Shaping a nanobody against a Micromonospora VOC domain protein

The target is a VOC domain-containing protein from Micromonospora: MTISNAVTWFEIGTERPDEAQRFYGDLFGWRFTEEGTGETSYRTTEGAGAGIGGAIRGTAGTGPNYAIFYVQVTDVAETCRRAEAAGGKVVVPVKTNPNGLTLAHLLDPAGNHVGVFAPPPAGA

The starting binder is a nanobody (VHH): QVQLVESGGGLVQAEGSLRLSCLVSGDSFFNSELGWYRQAPGKQREFVARINPMANTFYADSVRGRFTISKDNSKKTLYLQMGSLQPEDTAVYYCRLSKGGDYWGQGTQVTVSS

Predicted complex (target, then binder):
């Protein structure tokens, strides 16, 4: 497992993912690859390559638009417990994606939206 | 300073399997996109597969369903499991790390005999 609490990913949640892709692509030259299927789109990018990569996630009209970073942590559930003890709030509970990655979304005490995730467990 | 060292290449019969490894020095392993590229004699280097920090994987059409990219964070090692190998897969395979620029390994030769 990683031992770093580093920012390693970003995510733009939007009800208009096609418009967002055009905006960031035209403005910053970011190129995207479509990953999502069905109702929710997920388009990933390396950005300009100098920083971290991220994604545009289609929200399908559920919840507000957002632009967040993700902190990579060892244990998302523990991080959520510690965040609430420190005056934050969990707004997307811990979930595990099909690839084994876990994630959650938090608000800090002032209401700023951030994400946390842990990579899939090391395989054998 | 990032160092990438590939291993696992060799000679294999058609329809055979190989697993390539790429050992990455440094913590850039965790926050970078990692990938495999290959270059056959007389051809341009081409994309094979990549994996991002969120463990999303991407494959060239020519290898989809036959190759699997993965990584082991505890060992700072990137893998390429290659199955159903064909003579057209013969190439030098390179590990790539993308962070503010490209870092490449020395390459490992894969030769698939018919």

In the starting model, the binder's CDR2 rests against target W9, L101 and F117, its CDR1 meets target T2, T8 and E46, and its CDR3 reaches target E46 and G49. Every structure and outcome here comes from computation, with nothing measured at the bench. Residues are numbered sequentially along each chain, without an antibody scheme. Mutations are always in the binder, and each mutant is built on and compared with the template, the best design so far.

1. Problem: N31 in CDR1 lies against target T8. M54 in CDR2 contacts target W9, L101 and F117, and its backbone hydrogen-bonds to target N99. What does N31→T + M54→L do? Solution: It gives a predicted loss, and the mutant cannot be placed reliably. Both new side chains are branched and may fit differently, but neither can be blamed alone.

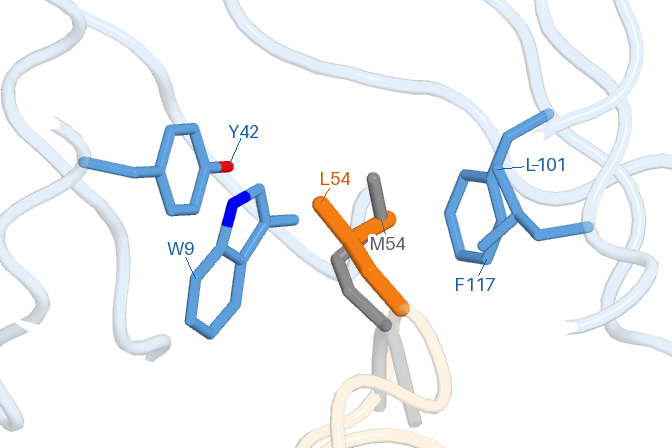
M54→L beside target W9, Y42, L101 and F117, with the old side chain gray, the new one orange and target residues blue. The close-ups each come from a single predicted structure, whose polar contacts are dashed; a bond that most other predictions lack is treated as absent in the text.

2. Problem: E33 in CDR1 presses against target E46, a like charge, while G100 in CDR3 shares a backbone hydrogen bond with target G49. How does E33→I + G100→L fare? Solution: A loss is predicted, with no trustworthy pose. Removing the repulsion is not enough in this combination, and the two effects cannot be separated.

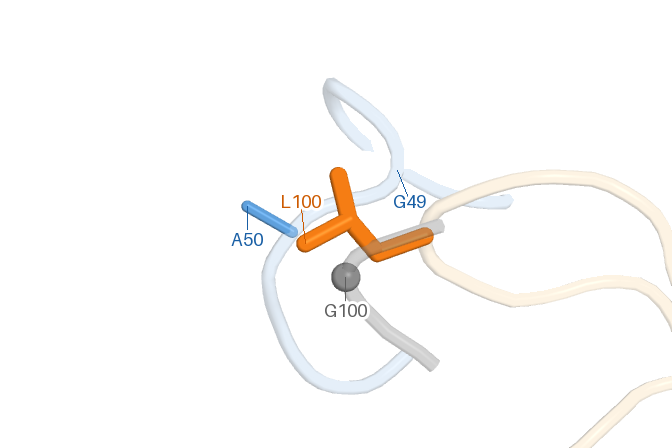
G100→L near target G49 and A50.

3. Problem: F30 in CDR1 rests on target T2. What follows from the smaller, branched side chain of F30→V? Solution: The result is a predicted loss, and the binding pose becomes uncertain. The ring may help seat this early template, though no dependable contacts are available to show it.

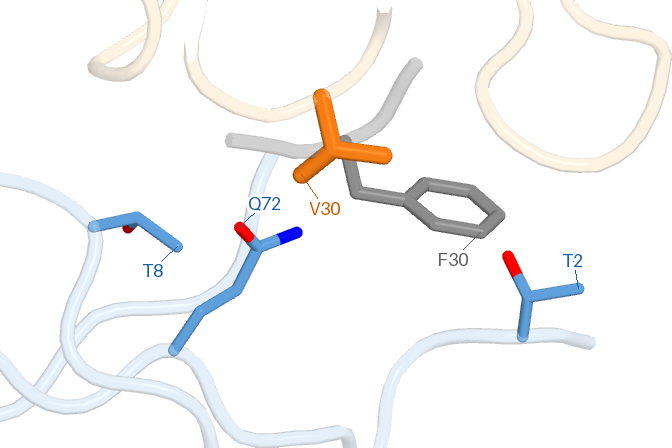
F30→V with target T2, T8 and Q72.

4. Problem: What if the same ring on target T2 gives way to a long, flexible chain, F30→M? Solution: This too is a predicted loss without a convincing pose. Hydrophobicity alone apparently does not replace F30 in this template.

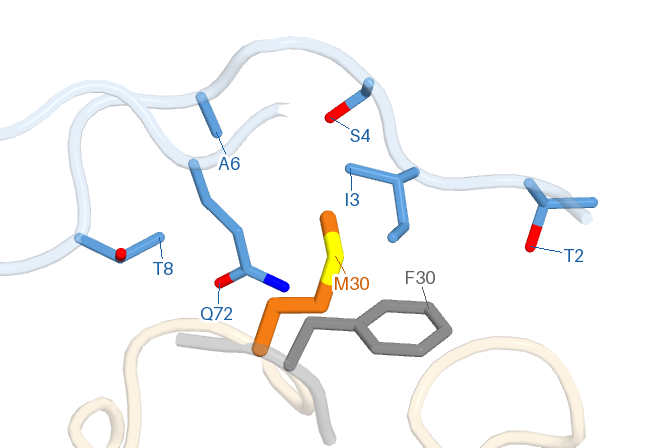
F30→M among target T2, I3, S4, A6, T8 and Q72.

5. Problem: G101 in CDR3 only grazes target G49. What comes of G101→N? Solution: Predicted binding is about level, so the template stays. N101 finds no lasting partner, which suggests a peripheral position. Binder S98 picks up a hydrogen bond to target E46 without evident benefit.

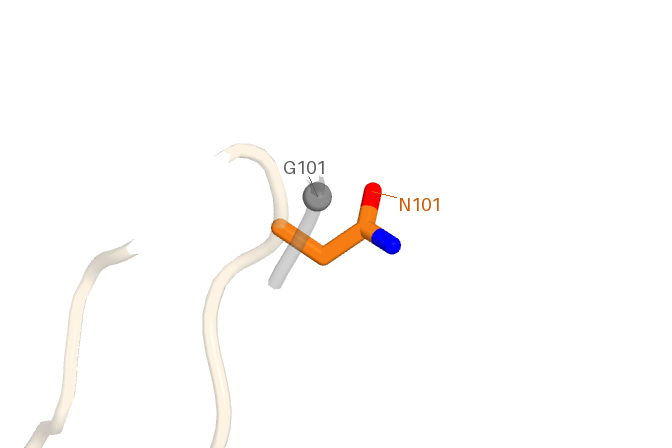
G101→N, with no target residue near enough to draw.

6. Problem: Back in CDR1, N31 touches target T8 and E33 faces the like charge of target E46. What happens with N31→S + E33→F? Solution: The pair brings a predicted gain and becomes the template. S31 keeps the T8 contact, F33 lies against target W9, T45 and E46, and binder S98 hydrogen-bonds to E46. Trading repulsion for aromatic packing is a plausible reason, although serine may share the credit.

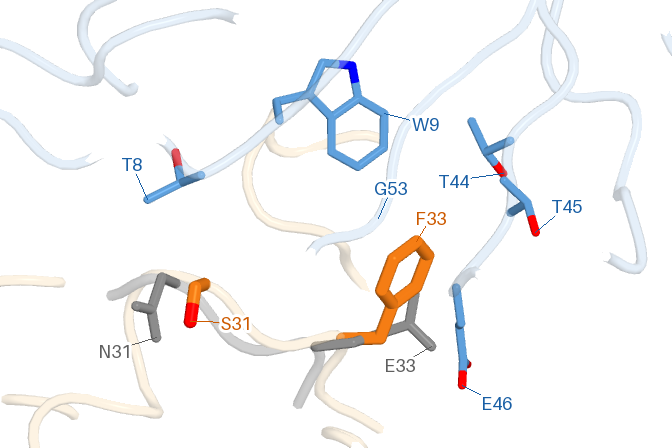
N31→S + E33→F with target T8, W9, T44, T45, E46 and G53.

7. Problem: F58 in CDR2 leans on target T33. How does F58→L compare? Solution: The models show a gain, and L58 is carried forward. Leucine only brushes target T33, and binder R50 loses its hydrogen bond to that threonine. These thinner contacts do not explain the improvement.

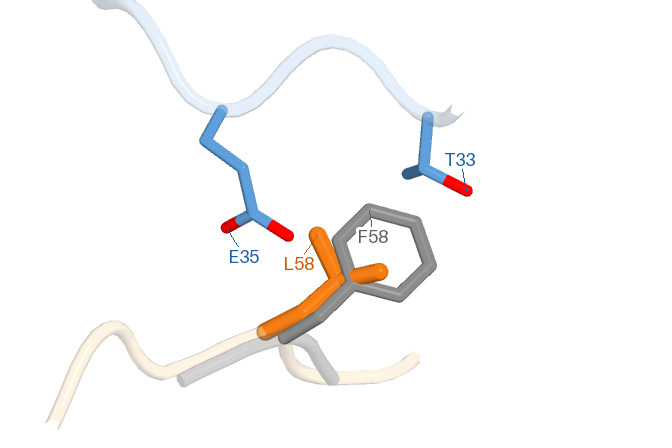
F58→L beside target T33 and E35.

8. Problem: G100 in CDR3 holds target G49 through its backbone. What does adding a large ring, G100→Y, do? Solution: No clear change is predicted, and glycine is kept. Y100 preserves the backbone bond and settles against target A50, but binder K76 leaves target M1 and binder S98 loses its bond to target E46. The additions and losses may cancel.

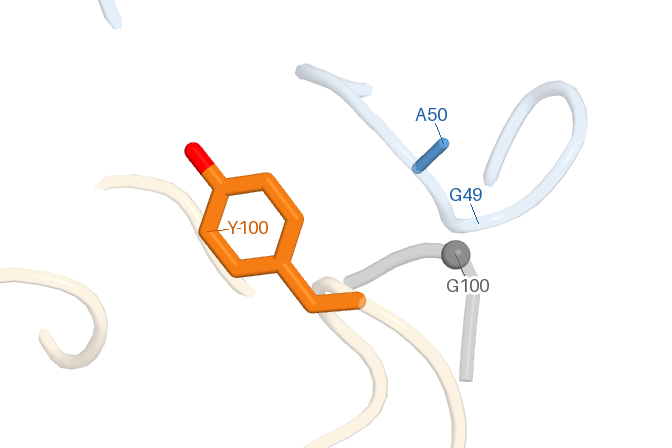
G100→Y near target G49 and A50, with the old binder laid onto the new pose.

9. Problem: M54 in CDR2 now touches target W9, Y70, L101 and F117, with its backbone bonded to target N99. What is the effect of M54→F? Solution: A predicted gain makes this the new template. F54 keeps those hydrophobic partners and adds target Y42 and L103, though the backbone bond goes. Binder N56 and D72 gain contact with target Y42 and A122 respectively, while binder K76 leaves target M1. The broad ring probably fills this aromatic-lined pocket more completely.

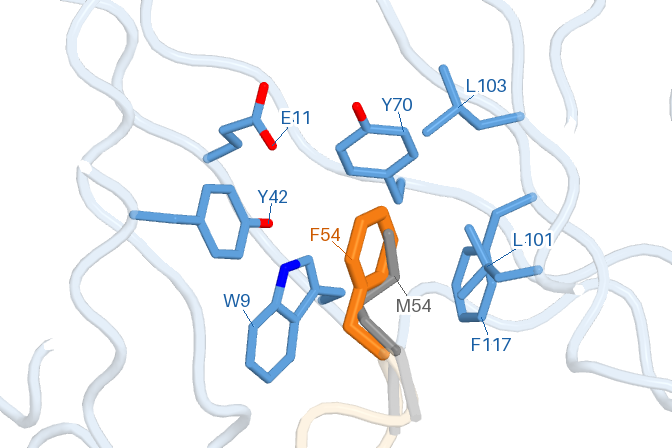
M54→F among target W9, E11, Y42, Y70, L101, L103 and F117.

10. Problem: F30 in CDR1 now just skims target T8 and Q72, and K99 in CDR3 skims target G49 and A50. Where does F30→N + K99→R lead? Solution: Predicted binding hardly moves, and neither mutation is adopted. N30 has the same faint contacts, while R99 extends its light touch to target G51 and I52. The ring at 30 may matter less in this template, though the paired change leaves that uncertain.

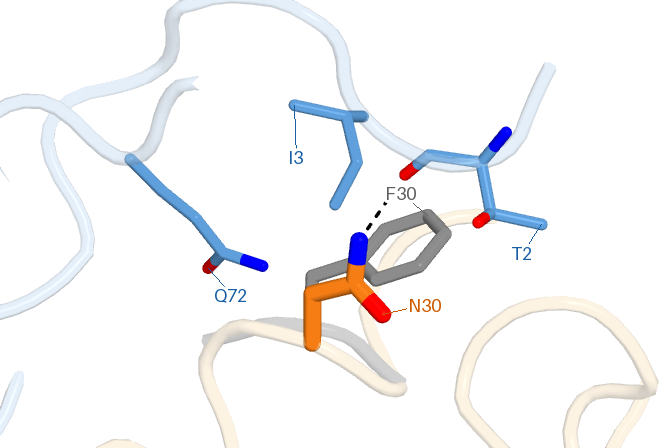
F30→N with target T2, I3 and Q72.

11. Problem: F33 in CDR1 covers target W9, T45 and the acidic E46. What does a positive charge, F33→R, bring? Solution: It brings a predicted loss. R33 forms a salt bridge with E46 but gives up W9 and T45, and binder R96 and S98 both lose their bonds to E46. The arginine seems to displace existing partners while sacrificing the ring's packing.

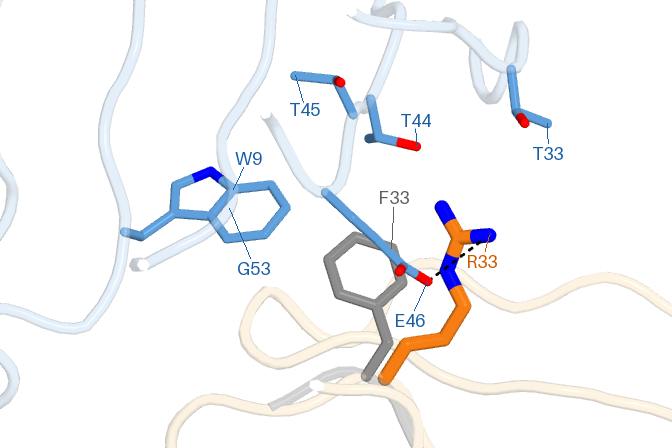
F33→R with target W9, T33, T44, T45, E46 and G53.

12. Problem: S31 in CDR1 sits against target T8, and F54 in CDR2 occupies the pocket between target W9, Y42, Y70, L101, L103 and F117. How does S31→W + F54→L turn out? Solution: The predicted loss is large, and no reliable pose emerges. Tryptophan may crowd T8 while leucine underfills the pocket, but their shares are unknown.

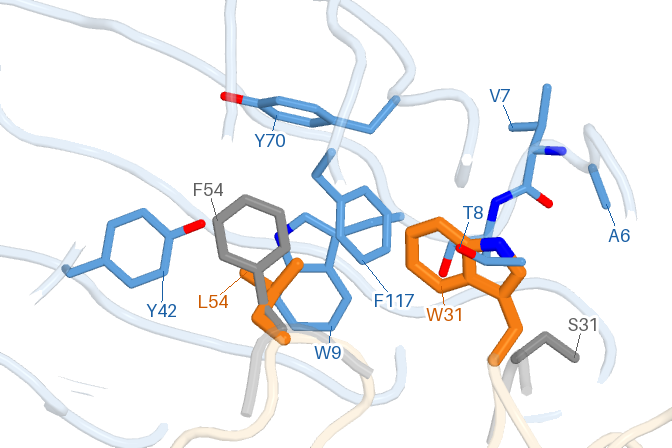
S31→W + F54→L laid onto the earlier design's pose, with target A6, V7, T8, W9, Y42, Y70 and F117.

13. Problem: What happens when F33, lying on target W9, T45 and E46, stays hydrophobic but becomes aliphatic through F33→L? Solution: The prediction is a loss. L33 touches only E46, and binder R96 loses its salt bridge to that glutamate. As with arginine, W9 and T45 drop away, suggesting that the ring's shape is what spans this surface.

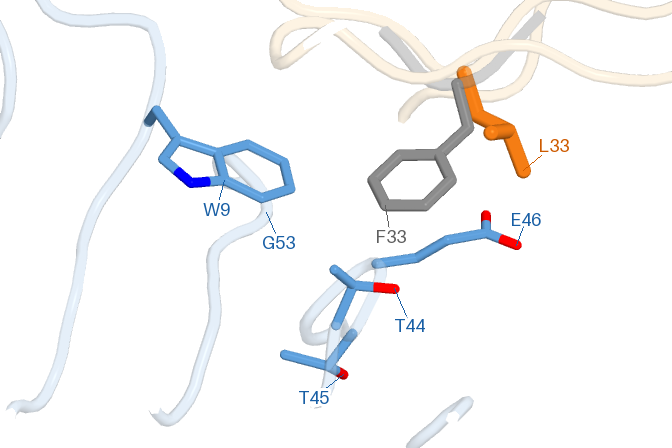
F33→L beside target W9, T44, T45, E46 and G53.

14. Problem: S98 in CDR3 hydrogen-bonds to target E46. What difference does S98→N make? Solution: Essentially none is predicted, so serine remains. N98 keeps the bond and also rests against E46. Either small hydrogen-bond donor appears to suit the carboxylate.

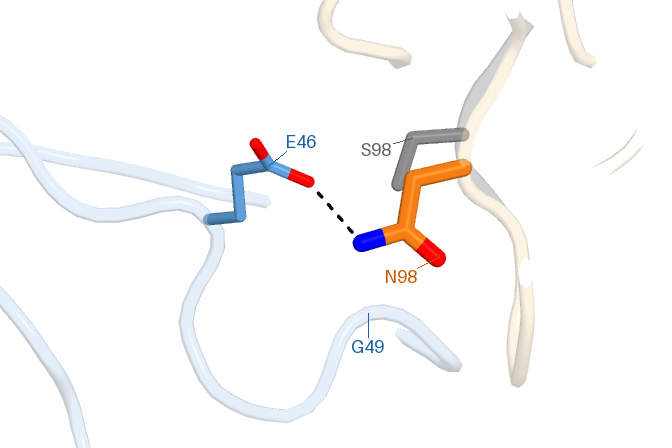
S98→N near target E46 and G49.

15. Problem: T57 in CDR2 makes glancing contact with target E35. What results from T57→H? Solution: A loss is predicted. H57 still grazes E35 and also brushes target A124, contacts too faint to account for the outcome.

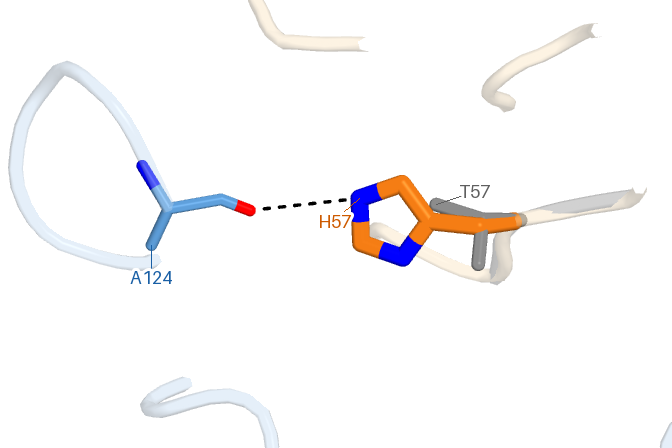
T57→H beside target A124.

16. Problem: F54 in CDR2 contacts target W9, Y42, Y70, L101, L103 and F117. What does F54→L do by itself? Solution: It yields a predicted loss. L54 makes a backbone hydrogen bond to target N99 but no longer reaches Y70 or L103. Binder N56 also bonds to N99, giving up its packing against target E35 and Y42. Filling the pocket seems to count for more than these hydrogen bonds. The steeper predicted loss in mutant 12 suggests that W31 adds a penalty of its own.

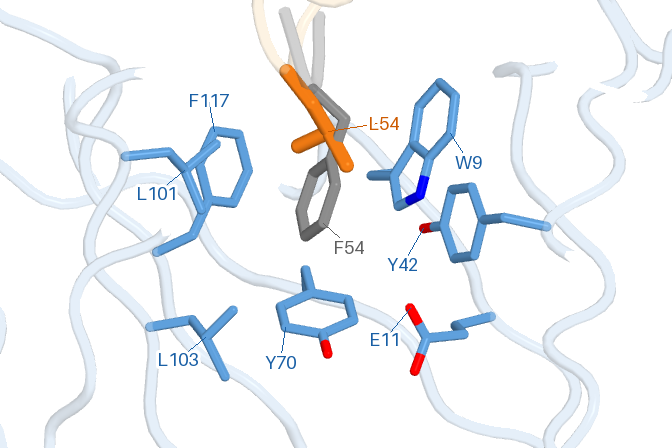
F54→L among target W9, E11, Y42, Y70, L101, L103 and F117.

The best design is mutant 9, carrying N31→S + E33→F + M54→F + F58→L: QVQLVESGGGLVQAEGSLRLSCLVSGDSFFSSFLGWYRQAPGKQREFVARINPFANTLYADSVRGRFTISKDNSKKTLYLQMGSLQPEDTAVYYCRLSKGGDYWGQGTQVTVSS

It shows a large predicted gain over the start, with an interface modelled at moderate confidence.

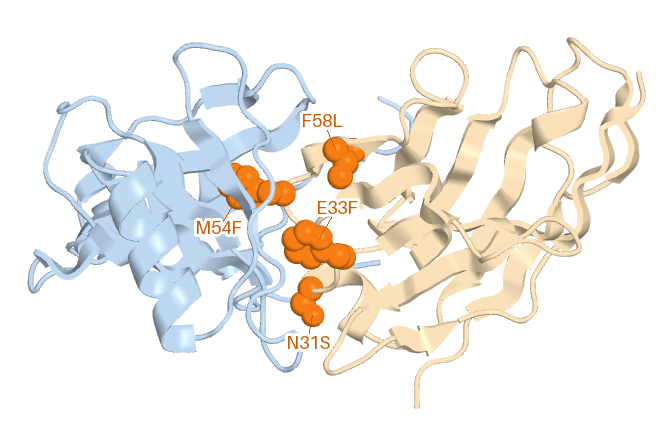
The final complex, with the target pale blue, the binder pale orange and side chains that differ from the start as orange spheres.

Against this target, the predictions favor phenylalanine at binder positions 33 and 54, both touching target W9. F54 fills the pocket that includes target Y42, Y70, L101, L103 and F117, while F33 extends across target T45 and E46. Binder N52 and P53 also rest on W9, and the small S31 meets target T8.

Polar contacts surround this core in the favored model. Target E46 takes a salt bridge from binder R96 and a hydrogen bond from serine or asparagine at 98. Binder R50 pairs with target E35, and the backbones of binder A55 and G100 bond to target N99 and G49 respectively. Leucine is preferred to phenylalanine at 58, for reasons the contacts leave open.

The predictions argue against leucine at 33 or 54, arginine at 33, histidine at 57, and probably glutamate at 33 or a bulky residue at 31. Valine and methionine at 30 are disfavored, at least in the starting design. Extra contacts from CDR3 bring no clear predicted gain, so the models favor preserving the aromatic packing and the bonds around target E46.